A phenylalanine, set on a strand among hydrophobic side chains and close to a lysine, marks the site that an antibody Fv addresses on the beta-lactamase-inhibitor-like PepSY-like domain-containing protein of Flavihumibacter petaseus. Nothing here is assayed: the structures are predicted, and a computed interface score decides each outcome.

Target: MQACSQDTEIDLKESDVPPDVVAAFKGKHPTARNVEWEAEKKGGQFYFEADFEEDSLELEVKLAPDGSFLK

Starting design: VH: QVQLVESGGGLVKPGGSLRLSCAASGFTLSNQSQNWVRQAPGKGLEWVGRIFYVPYGLTTDHAAPVKGRFAISRDDSENTLYLQMNSLKTEDTAVYYCTTGLYDKGFWFDYLFAVWGQGTMVTVSS VL: DIQMTQSPSSLSASVGDRVTITCRAGQSKGILLNWYQQKPGKAPKLLIYAWDDLYSGVPSRFSGSGSGTDFTLTISSLQREDFATYYCQQFGDDYSFGGGTKVEIK

This is the structural model for those sequences.
């Protein structure tokens, strides 16, 4: 019994991201640069996504609204 | 009991200034972002601006029609949000609301407008 | 800035009717969308956030749908207490509201 859930994403300024999320990200990735944020909903789950560069690699991580990292 | 109460509205002439206050009780403003929203008589809602934390301090942002004329500040010791309005125009006539985010489904959502005051009326007229 | 177009601007309906209200962003870029209810003389109340999440305490007859730039608020069975004006609001490049839809109960 699943409701039809729309996958959606939008780009955010860092200032639109909860401070706890930004702090958690910077704590784990202190050398990240060119950080780009998004708000996403996929499979009914809402999260923030950071796309960034670290050690010449392009990486992404997902964080819950409270700053918890998601798999 | 969570509450926001706006005050400081009144009649002012074009070109004048006015400072609105928004006093919070039952919760602490410093943990959240806040927004000002206005509504002209008989019209819809219009976002005015916000104040929020970033890692290096408080930051504000404003809608284009008020940028440079309005300034948002917060006194955390008094748990009170302010809106300084300068160079007022007749089109600034409105009820002004303060609003803040919420905790829902286990998370803080700073971008939602869940708690609202009852508003304070500002009339800009000759 | 992005214009948010709501339609209709007003409607009349009977208790028990299904009511739909639409909101369209003026650009092709997707937006995060919220819905609010406002009764005369009162501050707005949050109904739906993050496109389709129902705020706690809001009756289940309210629902949100859509994505990208086209969104719908549905009231599955209109009640007397649903007489109000409804606003959509974007979260993204700015926080603008739609023009509102006034729902009148016959």
């Amino acid at each position: 019994m699943q409701a039809c859930s729309q996958d959606t994403e939008i780009d955010l300024k860092e200032s639109d991201v909860p401070p706890d999320v930004v702090a958690a990200f910077k704590g784990k990735h202190p050398t990240a640069r060119n950080v780009e944020w998004e708000a996403e909903k996929k499979g009914g789950q809402f999260y923030f996504e950071a796309d960034f560069e670290e050690d010449s690699l392009e990486l992404e991580v997902k964080l819950a609204p409270d700053g918890s990292f998601l798999k | 009991q969570v509450q926001l109460v706006e005050s400081g509205g009144g009649l002012v002439k074009p070109g004048g200034s006015l400072r609105l206050s928004c006093a919070a009780s039952g919760f602490t403003l410093s943990n959240q972002s806040q927004n000002w929203v206005r509504q002209a008589p008989g019209k819809g809602l219009e976002w005015v601006g916000r104040i929020f934390y970033v890692p290096y301090g408080l930051t504000t942002d404003h809608a284009a029609p008020v940028k440079g004329r309005f300034a948002i500040s917060r006194d955390d010791s008094e748990n009170t949000l302010y809106l300084q309005m300068n160079s007022l125009k007749t089109e600034d006539t409105a009820v002004y609301y303060c609003t803040t985010g919420l905790y829902d489904k286990g998370f803080w959502f700073d971008y939602l407008f869940a708690v609202w005051g009852q508003g304070t009326m500002v009339t800009v007229s000759s | 800035d992005i214009q948010m177009t709501q339609s209709p601007s007003s409607l009349s309906a009977s208790v028990g009717d299904r009511v739909t209200i639409t909101c369209r962003a003026g650009q092709s870029k997707g937006i995060l969308l919220n819905w609010y209810q406002q009764k005369p003389g009162k501050a707005p109340k949050l109904l739906i956030y993050a496109w389709d999440d129902l705020y706690s305490g809001v009756p289940s007859r309210f629902s949100g749908s859509g994505s990208g730039t086209d969104f719908t608020l549905t009231i599955s069975s209109l009640q007397r207490e649903d007489f109000a004006t409804y606003y959509c609001q974007q979260f993204g490049d700015d926080y603008s509201f739609g023009g509102g839809t006034k729902v009148e109960i016959k």

Numbering is sequential along each chain. H: and L: mark the antibody's heavy and light chains, and unprefixed residues belong to the target.

The phenylalanine is Phe46. At the start, L:Leu32, L:Ala50, L:Trp51 and H:Phe109 gather around it. Nearby Lys41 forms salt bridges with L:Asp52 and L:Asp53, while Asp16, on a helix, pairs with H:Arg50. The starting design is the first running best.

The first step, L:Gly30→Pro + L:Trp51→Ala, is predicted to bind worse. In CDR-L2, the tryptophan lies against Thr8, Ile10, Lys41 and Phe46, a surface alanine is too small to cover, whereas the glycine only grazes Ile10. The variant has no reliable pose, so blaming the lost ring is an inference.

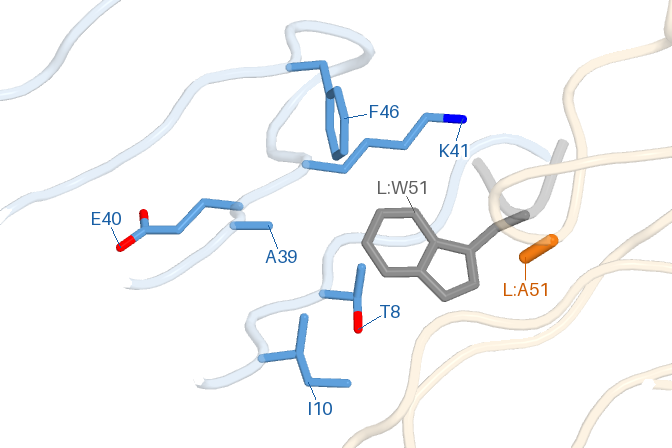
L:Trp51→Ala near Thr8, Ile10, Lys41 and Phe46, with the old side chain gray, the new one orange and target residues blue. These views use one predicted model apiece and draw its polar contacts as dashes; only those that persist from model to model count as bonds in the text.

H:Tyr53→Trp + H:Tyr56→Arg + L:Gly30→Leu is inferior by the score. The original residues only brush Pro19, Lys26 and Ile10, respectively. With no dependable model of the new complex, the contacts cannot explain the decline.

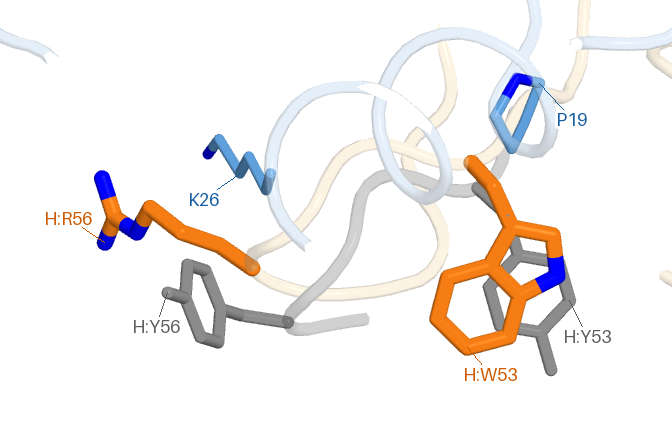
H:Tyr56→Arg and H:Tyr53→Trp, with Pro19 and Lys26.

L:Asp52→Tyr is expected to reduce affinity. The aspartate forms a salt bridge with Lys41, which a neutral ring cannot reproduce. Although the variant's pose is uncertain, this lone edit suggests that the charge matters.

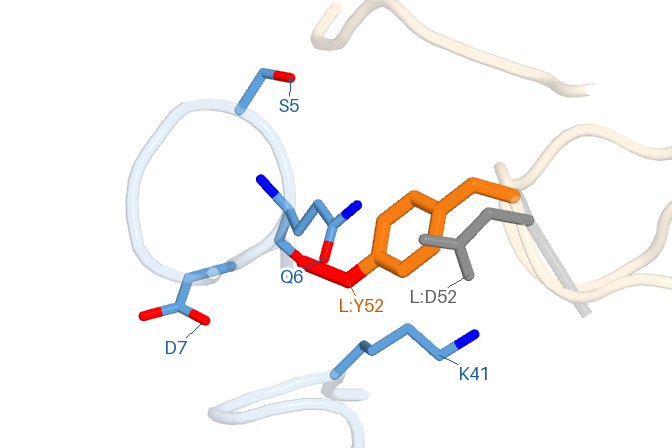
L:Asp52→Tyr, with Ser5, Gln6, Asp7 and Lys41.

With L:Gly30→Pro + L:Ile31→Pro + L:Trp51→Ala, the design is predicted to bind worse, and no trustworthy pose emerges. The tryptophan's broad contact is again removed, and consecutive prolines may constrain CDR-L1 where it skims Ile10. These effects cannot be separated.

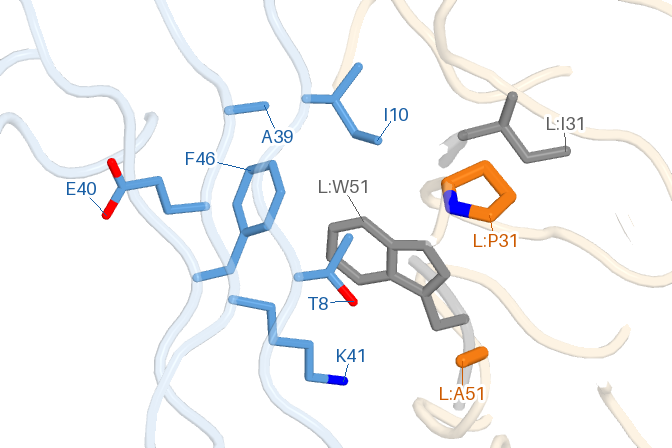
L:Trp51→Ala and L:Ile31→Pro, with Thr8, Ile10, Lys41 and Phe46.

H:Gly106→Ser + L:Leu32→Phe is predicted to bind better and becomes the running best. The leucine reaches Ile10 and Phe46; the phenylalanine keeps both and extends over Thr8, Ala39, Glu40 and Lys41, as a broad ring suits a face of strands. The serine, in CDR-H3, makes no lasting contact where glycine grazed Asp66. The pose shifts, H:Tyr103 hydrogen-bonds to Asp20 and H:Lys105 forms a backbone hydrogen bond with Asp66, while L:Trp51 leaves Phe46. Either edit may contribute.

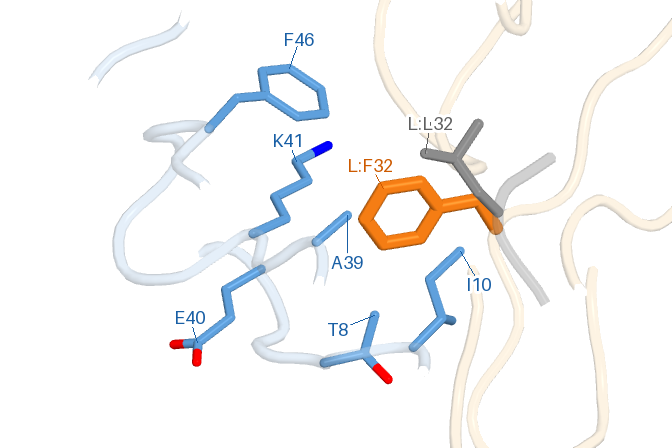
L:Leu32→Phe among Thr8, Ile10, Ala39, Glu40, Lys41 and Phe46.

H:Gly57→Asn is expected to enhance affinity and is carried forward. Neither residue at this CDR-H2 position holds onto the target, so the effect seems indirect, perhaps through loop shape. Elsewhere, H:Trp108 gains packing against Leu12 and a hydrogen bond to the Asp16 backbone, and H:Tyr111 meets Phe46.

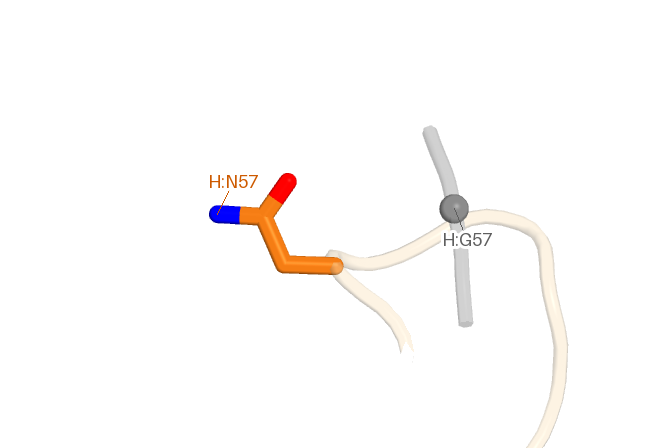
H:Gly57→Asn, with no target residue near enough to draw.

The next step, H:Phe52→Tyr + H:Ser106→Gly, is predicted to bind far worse. The phenylalanine rests on Ser15 and Asp16, the tyrosine on Ser15 alone. Serine and glycine both sit at the fringe of Pro65 and Asp66. The pose moves, and H:Trp108 loses Leu12 and its bond to Asp16, possibly because glycine loosens CDR-H3.

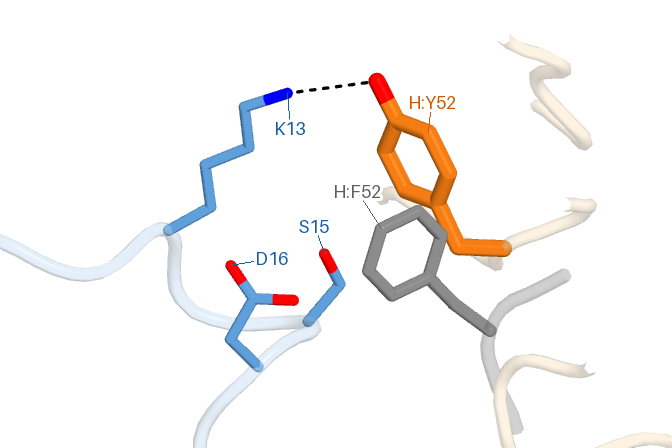
H:Phe52→Tyr beside Lys13, Ser15 and Asp16.

H:Asn31→Arg + H:Ser106→Gly + H:Tyr111→Phe is far inferior by the score. The arginine gains a salt bridge with Asp20, and the ring at H:111 moves from Phe46 to Leu12. In the shifted pose, however, H:Trp108 releases Leu12, Pro18 and the Asp16 backbone. Both steps that restore glycine at H:106 dislodge this tryptophan, which implicates the glycine without isolating it.

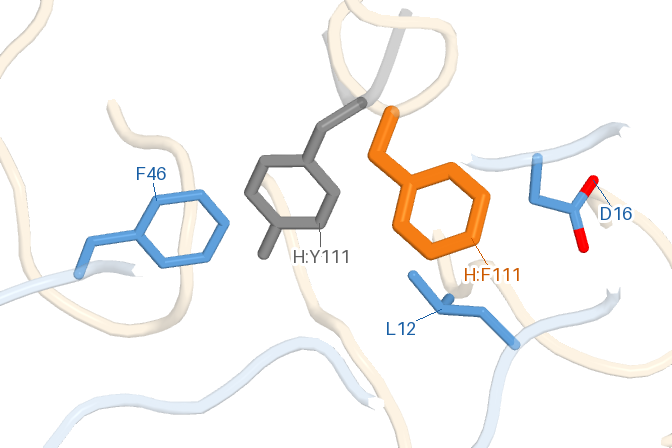
H:Tyr111→Phe, with Leu12, Asp16 and Phe46.

L:Phe91→His leaves predicted affinity about the same and is not kept. The phenylalanine, in CDR-L3, leans on Asp16, while the smaller, more polar histidine only skims Asp16 and Ile10. H:Tyr111 and L:Tyr49 also leave Phe46, so these contacts appear dispensable.

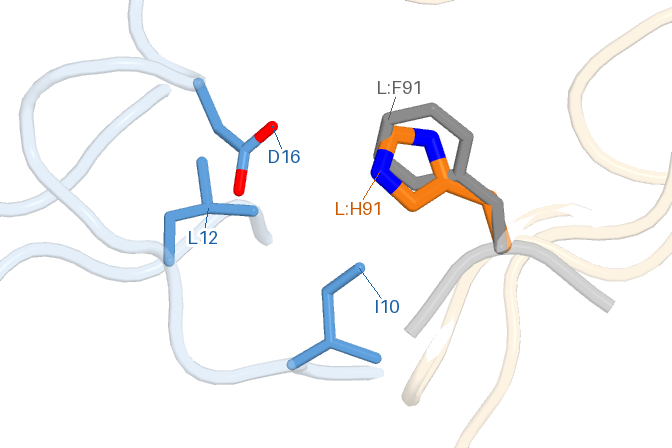
L:Phe91→His, with Ile10, Leu12 and Asp16.

H:Ser33→Trp + H:Phe52→Tyr + H:Trp108→Phe is expected to reduce affinity sharply. The new tryptophan in CDR-H1 presses on Asp16 and Val17, where serine merely grazed Ser15, and the pose shifts, leaving H:Tyr52 on Ser15 only. H:Trp108 spans Leu12, Pro18, Ala39, Phe46 and Phe48; phenylalanine retains just Phe46 and lacks the ring NH needed to bond to Asp16.

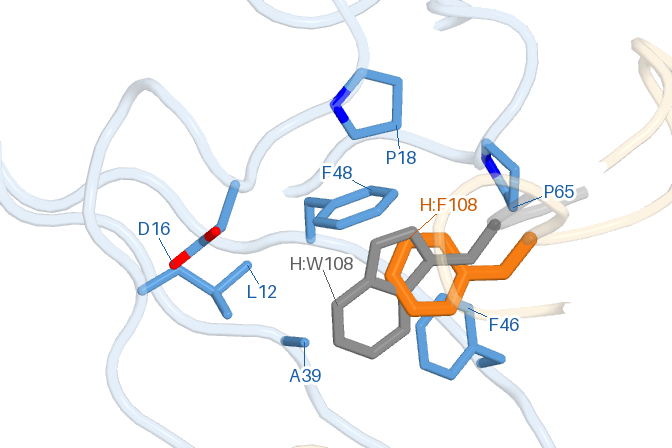
H:Trp108→Phe amid Leu12, Asp16, Pro18, Ala39, Phe46 and Phe48.

The pair H:Tyr56→His + H:Lys105→Arg is inferior by the score. Histidine gives up the tyrosine's packing on Val22, and arginine exchanges the backbone hydrogen bond with Asp66 for a salt bridge with Asp20. The new ion pair apparently fails to repay those losses.

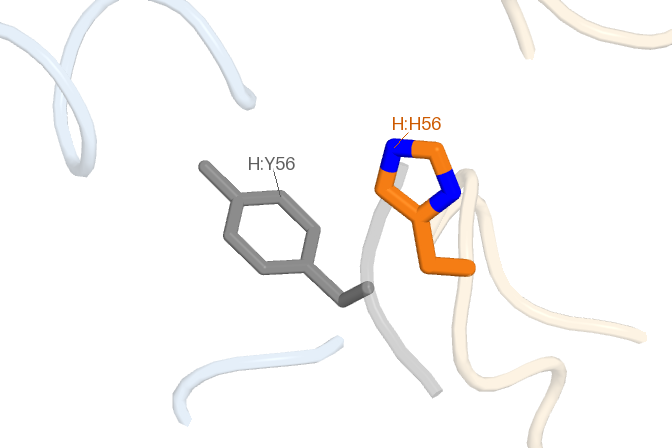
H:Tyr56→His, with the old binder laid onto the new pose and no target residue near enough to draw.

H:Ser33→Asp + H:Phe109→Ile + L:Asp52→Tyr is predicted to bind much worse, with no credible pose. It places a charge near Ser15, removes a ring from Pro19 and again gives up a salt bridge to Lys41. Only the edit at L:52 has been shown to be unfavorable alone.

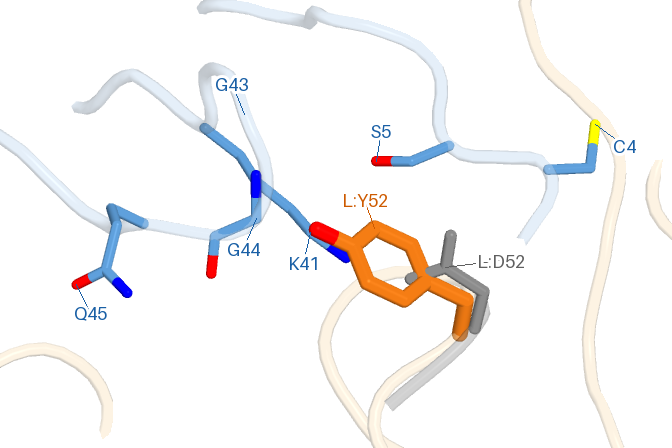
L:Asp52→Tyr, with the variant laid onto the earlier design's pose, near Ser5, Lys41 and Gln45.

H:Asn31→Arg + H:Phe52→Tyr + L:Gly92→Arg is superior by the score, and all three edits join the running best. This time the tyrosine keeps the packing on Ser15 and Asp16 and adds hydrogen bonds to Lys13 and Asp16, a good use of a hydroxyl on a polar helix. L:Arg92 lies against Ile10, which glycine hardly reached, while H:Arg31 has no steady partner. Credit cannot be divided, and the earlier steps with H:Tyr52 suggest that its value depends on the accompanying edits.

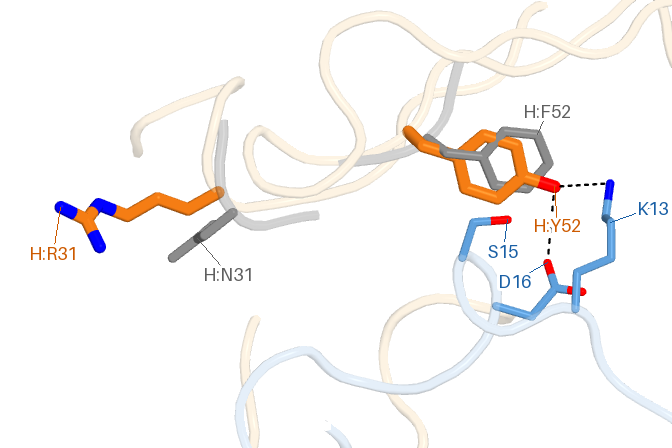
H:Phe52→Tyr and H:Asn31→Arg, with Lys13, Ser15 and Asp16.

H:Ser33→Trp + H:Trp108→Phe is expected to reduce affinity greatly. Unlike the serine, which stays clear of the target, H:Trp33 spreads from Ser15 to Pro19, but H:Tyr52 loses its hydrogen bonds. H:Phe108 holds Ala39, Phe46 and Phe48 while surrendering Ile10, Leu12, Pro18 and the Asp16 backbone.

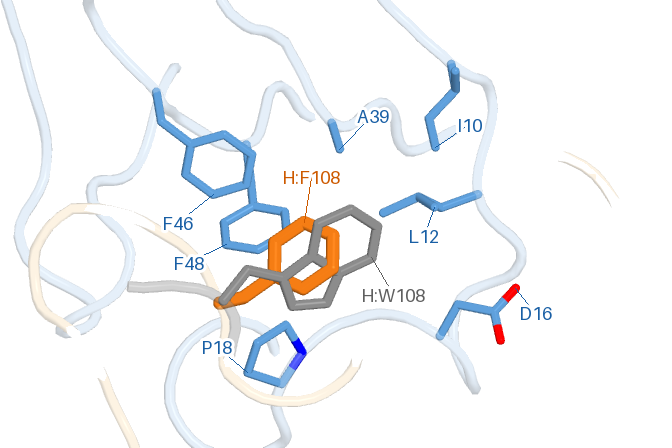
H:Trp108→Phe, with Ile10, Leu12, Asp16, Pro18, Ala39, Phe46 and Phe48.

H:Ser33→Trp on its own is predicted to bind far worse. The ring gains contact with Asp16, yet H:Tyr52 loses its bonds to Lys13 and Asp16, and H:Tyr56 leaves Glu14. Bulk here probably crowds CDR-H2 away from the helix. Since this edit suffices for a large drop, the steps that combine it with H:Trp108→Phe cannot establish the cost of that second edit.

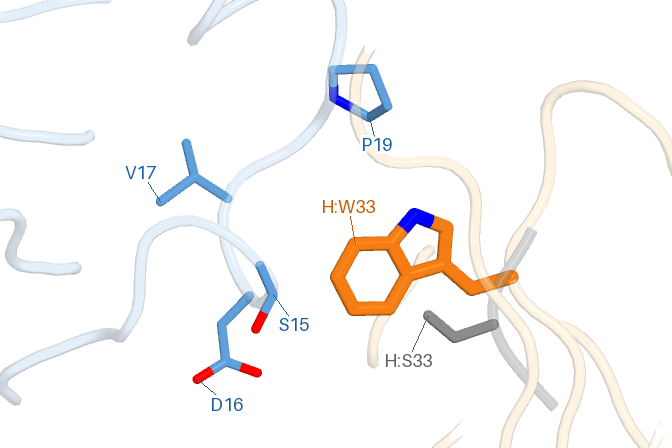
H:Ser33→Trp against Ser15, Asp16, Val17 and Pro19.

H:Tyr56→Arg + L:Trp51→Asn is markedly inferior by the score. In the running best, the tyrosine covers Glu14 and Ser15 and hydrogen-bonds to the Glu14 backbone; arginine scarcely reaches Glu14, despite its complementary charge. Asparagine bonds to Thr8 but abandons the tryptophan's packing on Gln6, Thr8 and Lys41. H:Trp108 also loses its bond to Asp16. Either lost ring could be responsible.

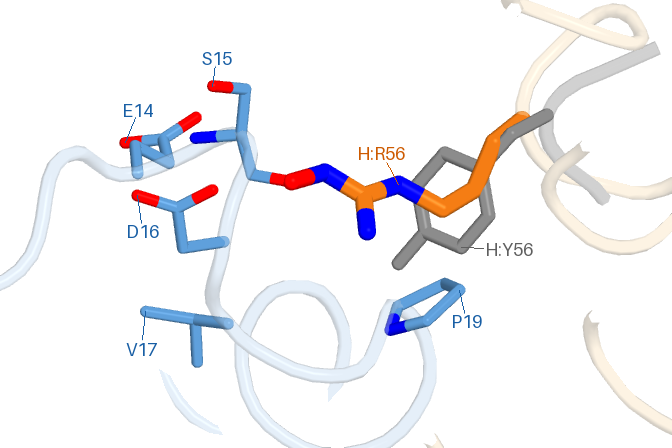
H:Tyr56→Arg, with the old binder laid onto the new pose, near Glu14, Ser15 and Asp16.

The best design overall carries H:Asn31→Arg + H:Phe52→Tyr + H:Gly57→Asn + H:Gly106→Ser + L:Leu32→Phe + L:Gly92→Arg. It is predicted to bind far better than the start, with a confidently modelled interface.

Final design: VH: QVQLVESGGGLVKPGGSLRLSCAASGFTLSRQSQNWVRQAPGKGLEWVGRIYYVPYNLTTDHAAPVKGRFAISRDDSENTLYLQMNSLKTEDTAVYYCTTGLYDKSFWFDYLFAVWGQGTMVTVSS VL: DIQMTQSPSSLSASVGDRVTITCRAGQSKGIFLNWYQQKPGKAPKLLIYAWDDLYSGVPSRFSGSGSGTDFTLTISSLQREDFATYYCQQFRDDYSFGGGTKVEIK

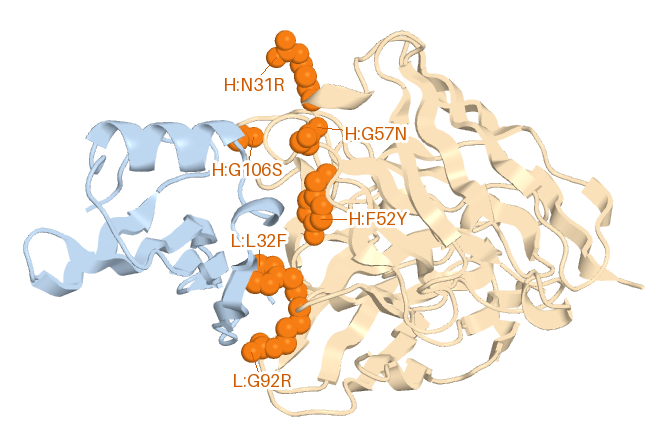
The final complex, with the target pale blue, the binder pale orange and side chains that differ from the start as orange spheres.

On the hydrophobic face of Ile10, Leu12, Ala39, Phe46 and Phe48, the predictions favor broad aromatic side chains: tryptophan at H:108, which also bonds to the Asp16 backbone, and phenylalanine at L:32. Around Lys41 they favor tryptophan at L:51 and negative charge, notably at L:52, with L:Asp53 alongside. Along Lys13 to Asp16 they favor rings that also make hydrogen bonds, the tyrosines at H:52 and H:56, while H:Arg50 pairs with Asp16. Asparagine at H:57 and, less certainly, serine at H:106 seem to help indirectly, and L:91 tolerates histidine. The predictions argue against bulk at H:33, against losing the charge at L:52 and, from combined edits only, against replacing the rings at L:51 and H:56 or returning glycine to H:106. New salt bridges to Asp20 do not rescue designs that give up established contacts.